Mutational analysis of an antibody Fv designed against a ferredoxin-type protein

The target is a protein containing a 4Fe-4S ferredoxin-type domain. Its site combines a cysteine-bearing loop, nearby helical residues and a pair of strands joined by a turn.

Target sequence: MNLKFKGEDLKQIKIQVFPEKCTGCLRCQLICSFIYEGAFNPLKAKIVVNWVDGEISFKDDCTNCGSCVEYCGYGALKLVEAENV

Starting design: VH: QVQLVQSGGEVKKPGASVKVSCKASGYTFDTLFSSWVRQAPGQGLEWMGWIHEFYGLKKYAQKVQGRVSMTIDTHTSTANMELRSLRSDDTAVYYCAKIFRKPPGSSGSRWMMVWGQGTTVTVSS VL: DVVMTQSPLSLPVTLGQPASISCRSSQSLLSSNGLRTLSWFQQRPGQSPRRLIYKTSNRVSGVPDRFSGSGSGTDFTLKISRVEAEDVGVYYCMQSDGLSLTFGGGTKVEIK

Predicted structure:
Amino acid sequence: MNLKFKGEDLKQIKIQVFPEKCTGCLRCQLICSFIYEGAFNPLKAKIVVNWVDGEISFKDDCTNCGSCVEYCGYGALKLVEAENV
Amino acid sequence: QVQLVQSGGEVKKPGASVKVSCKASGYTFDTLFSSWVRQAPGQGLEWMGWIHEFYGLKKYAQKVQGRVSMTIDTHTSTANMELRSLRSDDTAVYYCAKIFRKPPGSSGSRWMMVWGQGTTVTVSS
Amino acid sequence: DVVMTQSPLSLPVTLGQPASISCRSSQSLLSSNGLRTLSWFQQRPGQSPRRLIYKTSNRVSGVPDRFSGSGSGTDFTLKISRVEAEDVGVYYCMQSDGLSLTFGGGTKVEIK
């Protein structure tokens, strides 16, 4: 979430990934696809679980909204604040 | 030890269908994904598709889209792949590969890939 | 679609000598369309494939340290520092983007 008001910069919200905790349940992809595509289709989500290795990546149009973090019940995703310059 | 045992080889005529099964045994952790890969005689590996073990979500390779069906029988932990409207160029060894989640604290990746022994499908007139 | 191109197609090697196998992807594995991962597989004659290397350079448990993987972007390499008789077989690179898998065409390693 990246908002600007009255000329002030807000801290950037980033999603930190802990792939070792991922279970492959795909709840993150389900919610992301619902929010941005209007359907529960993990193949169209902006977050991608690479099922071969359990790696987690984000397409460049990810908004860092954090919905995937909320729906991950295993701690594989965490919201963090990036330091502004 | 995790082992994948596939159904036996088959000889089919063009236009028929084949169903290949793949059952996991000897494991103590969840199977997450099943994938199918085939290999024509003297040729390389060709991915056919995957299925998510819990949601049944599927992605098929474009070359077999419309002719392939992948399913999971959750009661027996058995993955099935059916290929319809067989052609002679479907002659191949068909492998299943499954992705498992290893227990917490395991060394290396917690995600383990295991391959079945292969199933020979021969399509001849 | 991502195309994986391997070279050489055939690699005769003297026992004890190094071998090097190249894999090139048609699209960067660091592209903004998601993180793609690169694996290497070995298929010995008459056997099922087995994975040797995951995520470009990580050896699967039990894989001898004479196998190493490297590369980035579009160009990837599998090296065998000293070829042994048991290393005969066909080697495949494979990329995965979480949606599809794509194998290279294979490189046959044989003892000359």

Antibody residues are marked HC (heavy chain) or LC (light chain), unmarked residues belong to the target, and numbering is sequential along each chain. All structures and mutational effects come from computation rather than experiment.

In the starting model, Trp51 in the target's turn lies against HC Phe33, Ser35, Trp50, Ile99 and Trp111 and LC Leu101. The nearby acidic residues Asp53 and Glu55 pair with LC Arg51 and LC Lys55, respectively.

1. HC F33Y + LC L99Y increases predicted affinity and becomes the running best. In CDR-L3, LC Tyr99 keeps the leucine's contact with Leu43, reaches Val48 and hydrogen-bonds to Lys59. In CDR-H1, HC Tyr33 stays against Trp51 but leaves Leu26. A ring tipped with a hydroxyl plausibly suits the hydrophobic patch beside Lys59, although the round does not separate the two mutations.

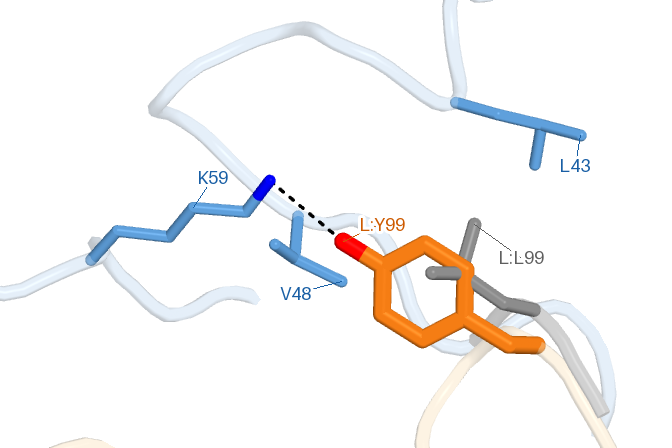
LC L99Y is shown with the old side chain in gray, the new one in orange, and target Leu43, Val48 and Lys59 in blue. In every panel, a dashed line is a polar contact in that particular model; a bond that most other predictions lack is treated as absent in the text.

2. HC K102P brings a predicted gain and is carried forward. Neither residue at this CDR-H3 position makes a lasting target contact, and LC Thr37 loses a hydrogen bond to Asp53. The contacts do not explain the gain; proline may restrict the loop to a favorable shape.

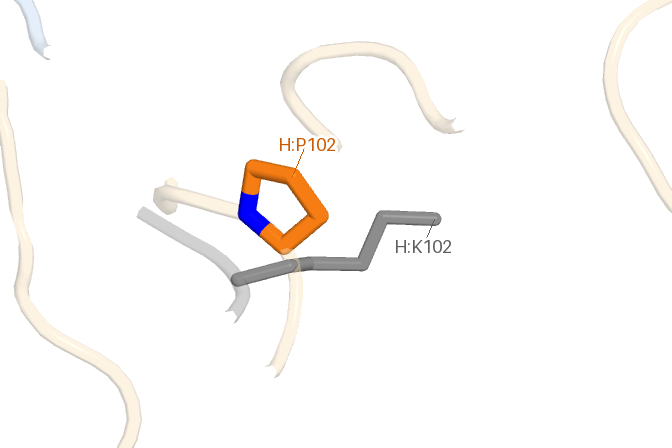
HC K102P is shown with no target residue near enough to draw.

3. With HC W50L + HC R110I, predicted affinity decreases, and the running best stands. The smaller HC Leu50 in CDR-H2 retains Trp51 but no longer reaches Leu43. In CDR-H3, isoleucine removes the salt bridge to Glu55 and the hydrogen bond to the Asp53 backbone that HC Arg110 makes in the running best. Either change could be responsible.

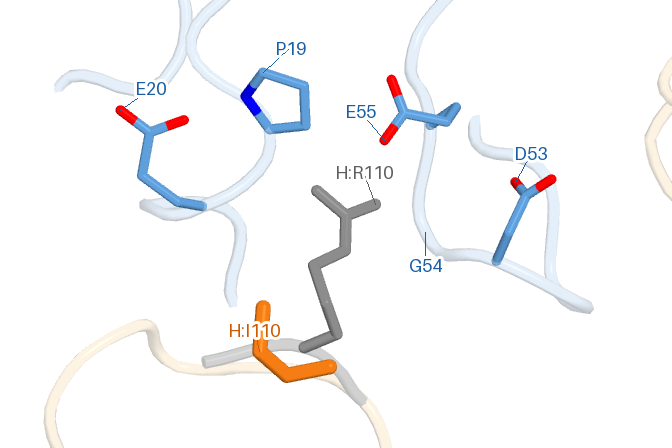
HC R110I is shown with target Glu20, Asp53 and Glu55.

4. HC I99L + LC Y99S produces a large predicted loss and is discarded. HC Leu99 in CDR-H3 keeps Trp51 but gives up Val52. LC Ser99 only grazes Leu43 and lacks the tyrosine's contacts with Val48 and Lys59, probably because it is too short. Both mutations thin the hydrophobic packing.

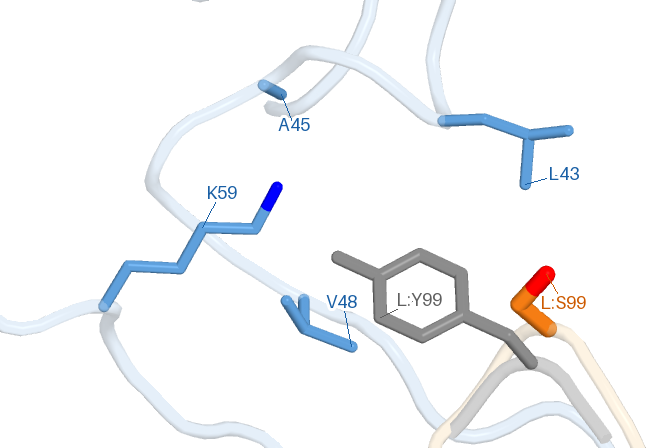
LC Y99S appears beside target Leu43, Val48 and Lys59.

5. Predicted affinity decreases for HC Y33F + HC W111F + LC S96T, which is not retained. In CDR-H3, HC Phe111 lacks the indole NH and loses the hydrogen bond to the Cys22 backbone, along with packing against Cys22 and Gly24. HC Phe33 still meets Trp51, while LC Thr96 in CDR-L3 bonds to Asn50 through its backbone and touches Val52. The missing tryptophan is a plausible but unisolated cause.

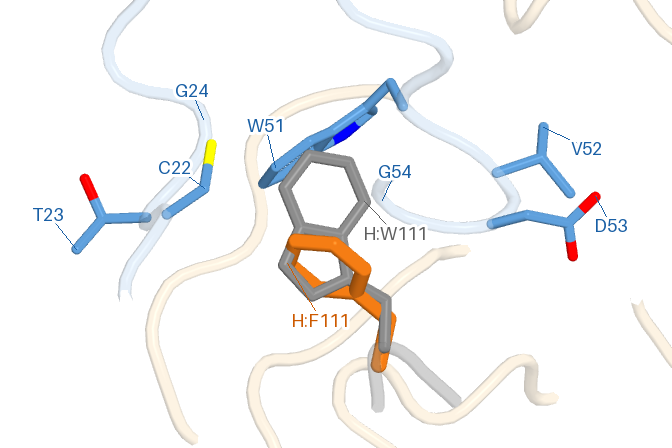
HC W111F is drawn among target Cys22, Gly24, Trp51 and Asp53.

6. HC I99K sharply decreases predicted affinity and is rejected. The isoleucine rests against Trp51 and Val52, whereas the lysine cannot be placed reliably. Its contacts are therefore unknown, but burying a charge beside these hydrophobic residues is likely to be costly.

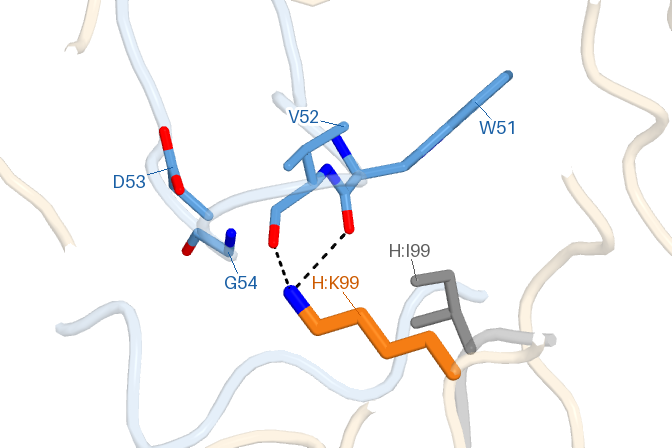
HC I99K is shown near target Trp51 and Val52.

7. A large predicted loss follows LC Y99W, so tyrosine stays. Tryptophan keeps Leu43 and Val48 and adds Gln29 and Pro42, but forfeits the hydrogen bond to Lys59. Elsewhere, HC Leu57 leaves Leu43 and HC Ile99 leaves Val52. The bulkier ring may disturb the overall fit even as it touches more of the target.

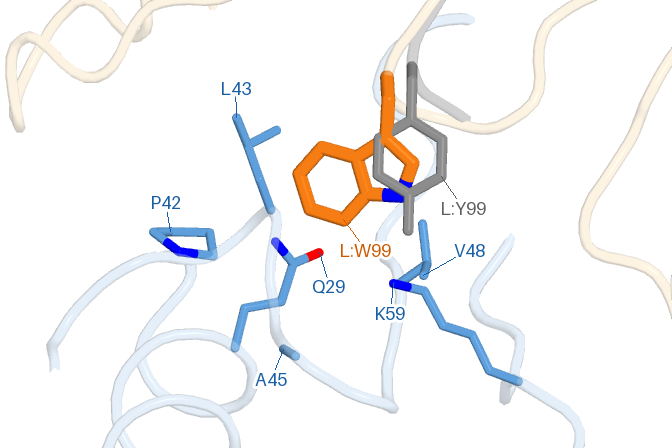
LC Y99W appears with target Gln29, Pro42, Leu43, Val48 and Lys59.

8. HC Y33I + LC K55M + LC Y99R greatly decreases predicted affinity and is set aside. HC Ile33 still contacts Trp51. LC Met55 in CDR-L2 lies against Asp53 and Glu55 but cannot form the lysine's salt bridge. LC Arg99 bonds to the Leu43 backbone, yet loses Val48 and brings positive charge close to Lys59. Poorer charge matching at both LC positions is a reasonable explanation.

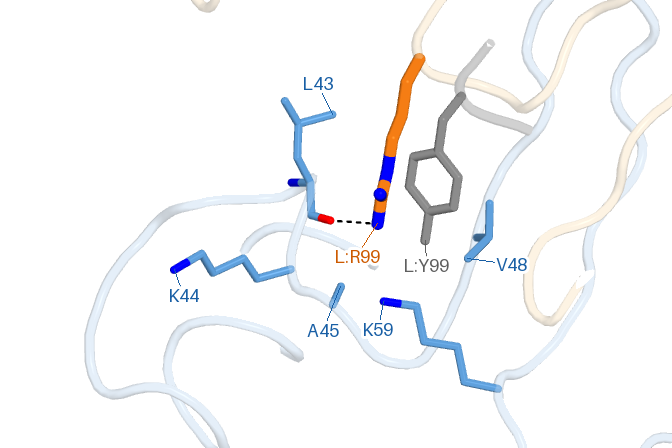
LC Y99R is drawn beside target Leu43, Val48 and Lys59.

9. HC Y33M gives a predicted loss, leaving the running best unchanged. Both side chains contact Trp51, so the contacts alone do not account for the result. A flat, rigid ring may fit the target's indole better than a flexible thioether chain does.

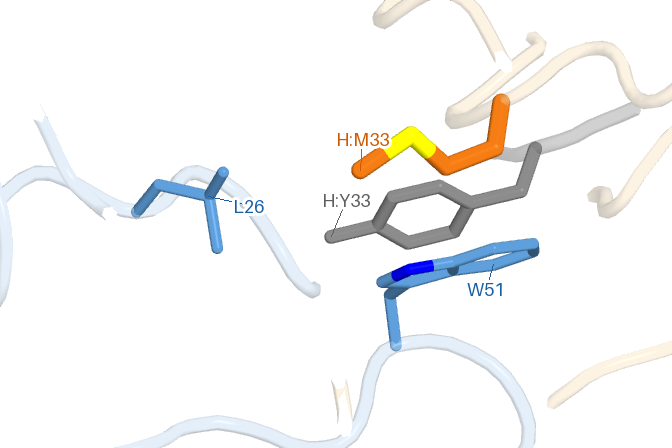
HC Y33M is shown with target Leu26 and Trp51.

10. For HC Y33R + HC L57I + HC W111F the predicted loss is large, and none is kept. HC Arg33 maintains contact with Trp51 but introduces charge into largely nonpolar surroundings. HC Ile57 in CDR-H2 holds Pro42 while losing Leu43, and HC Phe111 loses Cys22 and Asp53 while picking up Thr23. The cost may be shared among all three.

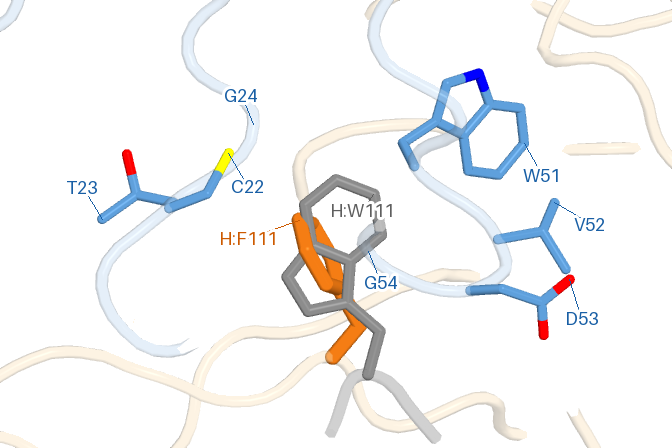
HC W111F appears among target Cys22, Thr23, Gly24 and Trp51.

11. HC Y33N + LC G34N decreases predicted affinity and is dropped. HC Asn33 still meets Trp51, though it offers less nonpolar surface than tyrosine. In CDR-L1, LC Gly34 only brushes Ser57, and its replacement finds no stable partner. HC Trp50 and HC Leu57 both lose Leu43, which may contribute.

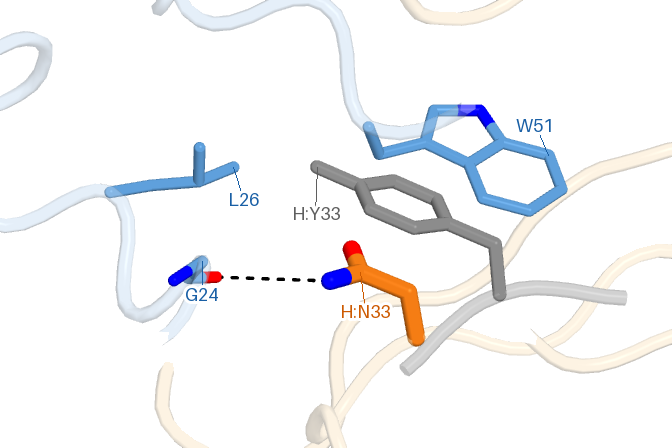
HC Y33N is drawn with target Gly24, Leu26 and Trp51.

12. HC L32R results in a predicted loss and is not adopted. Where the CDR-H1 leucine scarcely reaches Thr23, arginine contacts Thr23 and Gly24 and hydrogen-bonds to the Thr23 backbone. These additions may be outweighed by the cost of stripping water from its charge, or by the accompanying loss of the bond between LC Tyr99 and Lys59.

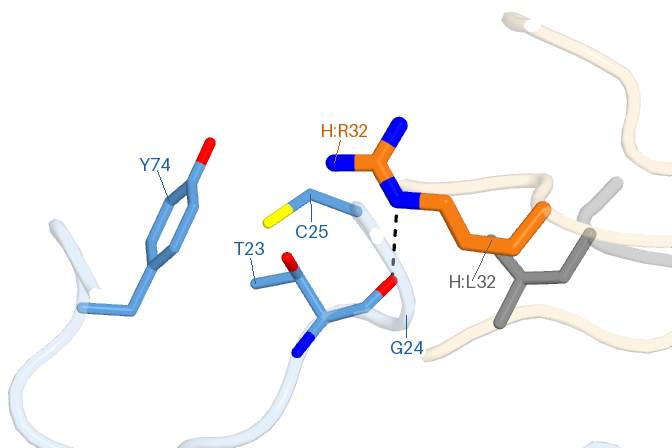
HC L32R is shown near target Thr23, Gly24, Cys25 and Tyr74.

13. Predicted affinity decreases with HC R110Y + HC M113W, and the running best remains. In CDR-H3, HC Trp113 replaces a marginal contact with packing against Trp51 and Val52 and a hydrogen bond to the Val52 backbone. However, HC Ile99 loses Val52, and HC Tyr110 merely skims Asp53. Giving up the arginine's bonds to Asp53 and Glu55 may cost more than the new packing returns.

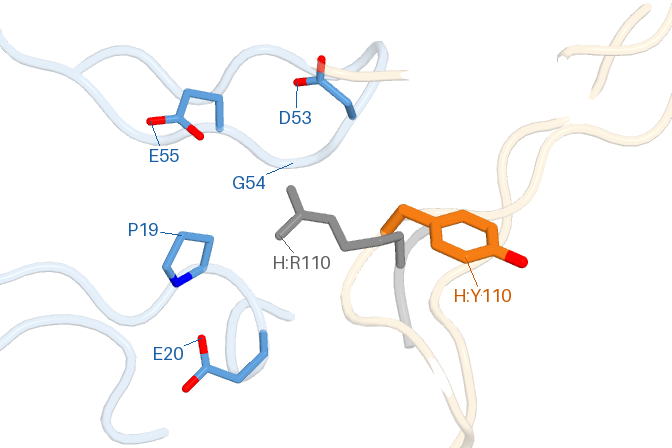
HC R110Y appears beside target Glu20, Asp53 and Glu55.

14. LC Y54F + LC S96R yields a predicted loss and is discarded. Framework position LC 54 has little target contact with either ring. LC Arg96 preserves a hydrogen bond to Asn50 and adds packing against Asn50 and Val52, but HC Leu57 loses Leu43 and LC Tyr99 loses its bond to Lys59. Accommodating the long side chain may shift neighboring loops.

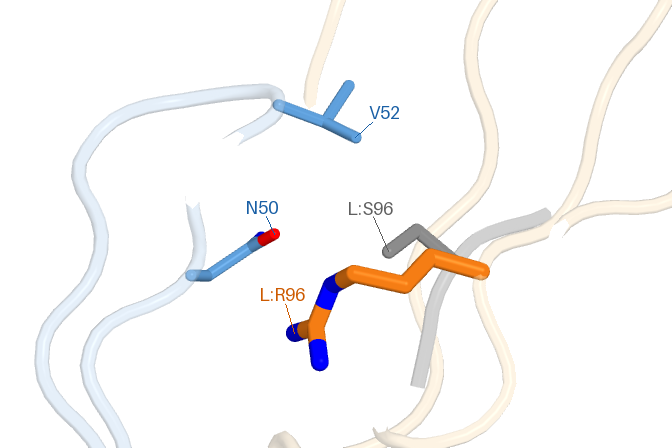
LC S96R is drawn with target Asn50 and Val52.

15. HC L32I gives a large predicted gain and enters the running best. Isoleucine exchanges a glancing contact with Thr23 for packing against Gly24. HC Trp111 also gains Val52, and LC Leu35 and LC Thr37 form hydrogen bonds to Asn50. Since arginine also reaches Gly24, the benefit probably lies in the fit of a compact, uncharged, β-branched side chain rather than in that contact alone.

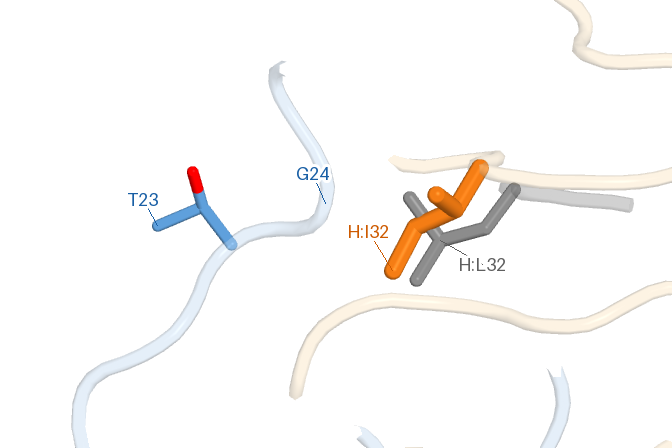
HC L32I is shown beside target Thr23 and Gly24.

16. HC F54S + LC L35I + LC L101A increases predicted affinity, and all three are retained. In CDR-L1, LC Ile35 gives up packing against Val48, Val49 and Asn50 but gains Glu55, and its backbone now bonds to Ser57 as well as Asn50. LC Ala101 in CDR-L3 largely withdraws from Trp51, which framework HC Trp47 now contacts. HC position 54 in CDR-H2 has no persistent contact before or after. The added backbone bond may help, but no mutation is isolated.

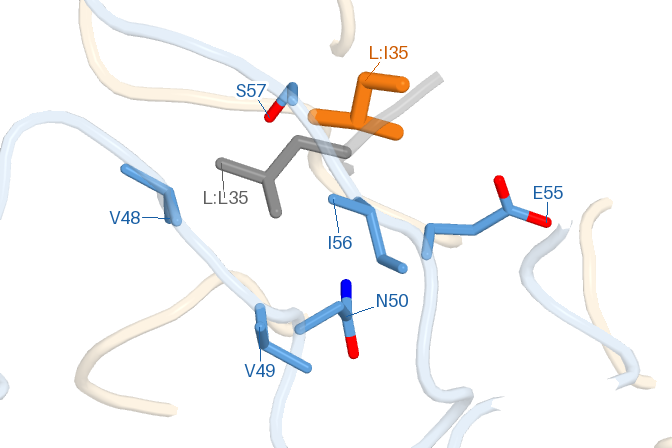
LC L35I appears with target Val48, Asn50, Glu55 and Ser57.

The best design overall is that of round 16, carrying HC L32I + F33Y + F54S + K102P and LC L35I + L99Y + L101A. Its predicted affinity is far above that of the starting design, and its interface is modelled with confidence.

Final design: VH: QVQLVQSGGEVKKPGASVKVSCKASGYTFDTIYSSWVRQAPGQGLEWMGWIHESYGLKKYAQKVQGRVSMTIDTHTSTANMELRSLRSDDTAVYYCAKIFRPPPGSSGSRWMMVWGQGTTVTVSS VL: DVVMTQSPLSLPVTLGQPASISCRSSQSLLSSNGIRTLSWFQQRPGQSPRRLIYKTSNRVSGVPDRFSGSGSGTDFTLKISRVEAEDVGVYYCMQSDGYSATFGGGTKVEIK

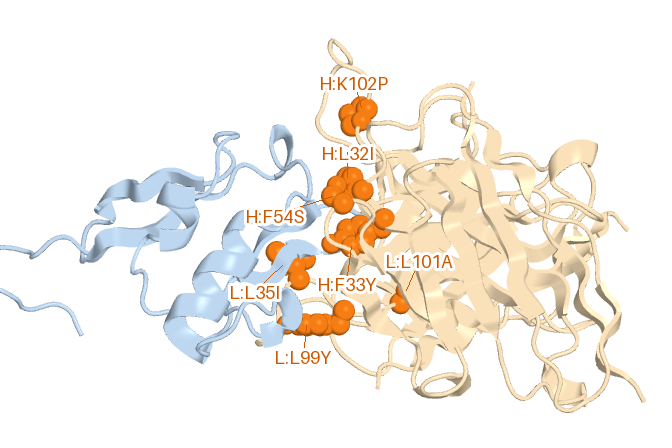
The whole final complex is shown with the target in pale blue, the binder in pale orange and side chains that differ from the start as orange spheres.

The predictions favor a binder that surrounds Trp51 and Val52 with aromatic and aliphatic side chains, chiefly HC Tyr33, Trp47, Trp50, Ile99 and Trp111. Single mutations support tyrosine over methionine at HC 33 and isoleucine over lysine at HC 99. At the cysteine-bearing loop, the preferred arrangement has HC Ile32 against Gly24, with HC His52, Arg101 and Trp111 hydrogen-bonding to the target backbone. Proline is favored at HC 102 despite having no direct partner.

Around this core, the models favor tyrosine at LC 99 against Leu43 and Val48, although its bond to Lys59 does not persist in the final design. They also retain LC Arg51 and LC Lys55 opposite Asp53 and Glu55, and hydrogen bonds to Asn50 from LC Ile35, Thr37 and Ser96.

The predictions argue against positive charge at HC 32 or HC 99 and against tryptophan at LC 99. With less certainty, because the mutations come in combination, they also disfavor shrinking HC Trp50 or HC Trp111, replacing HC Arg110 or LC Lys55, and placing arginine at LC 96 or LC 99. Suitable shape and charge appear to matter more for predicted affinity than simply touching more of the target.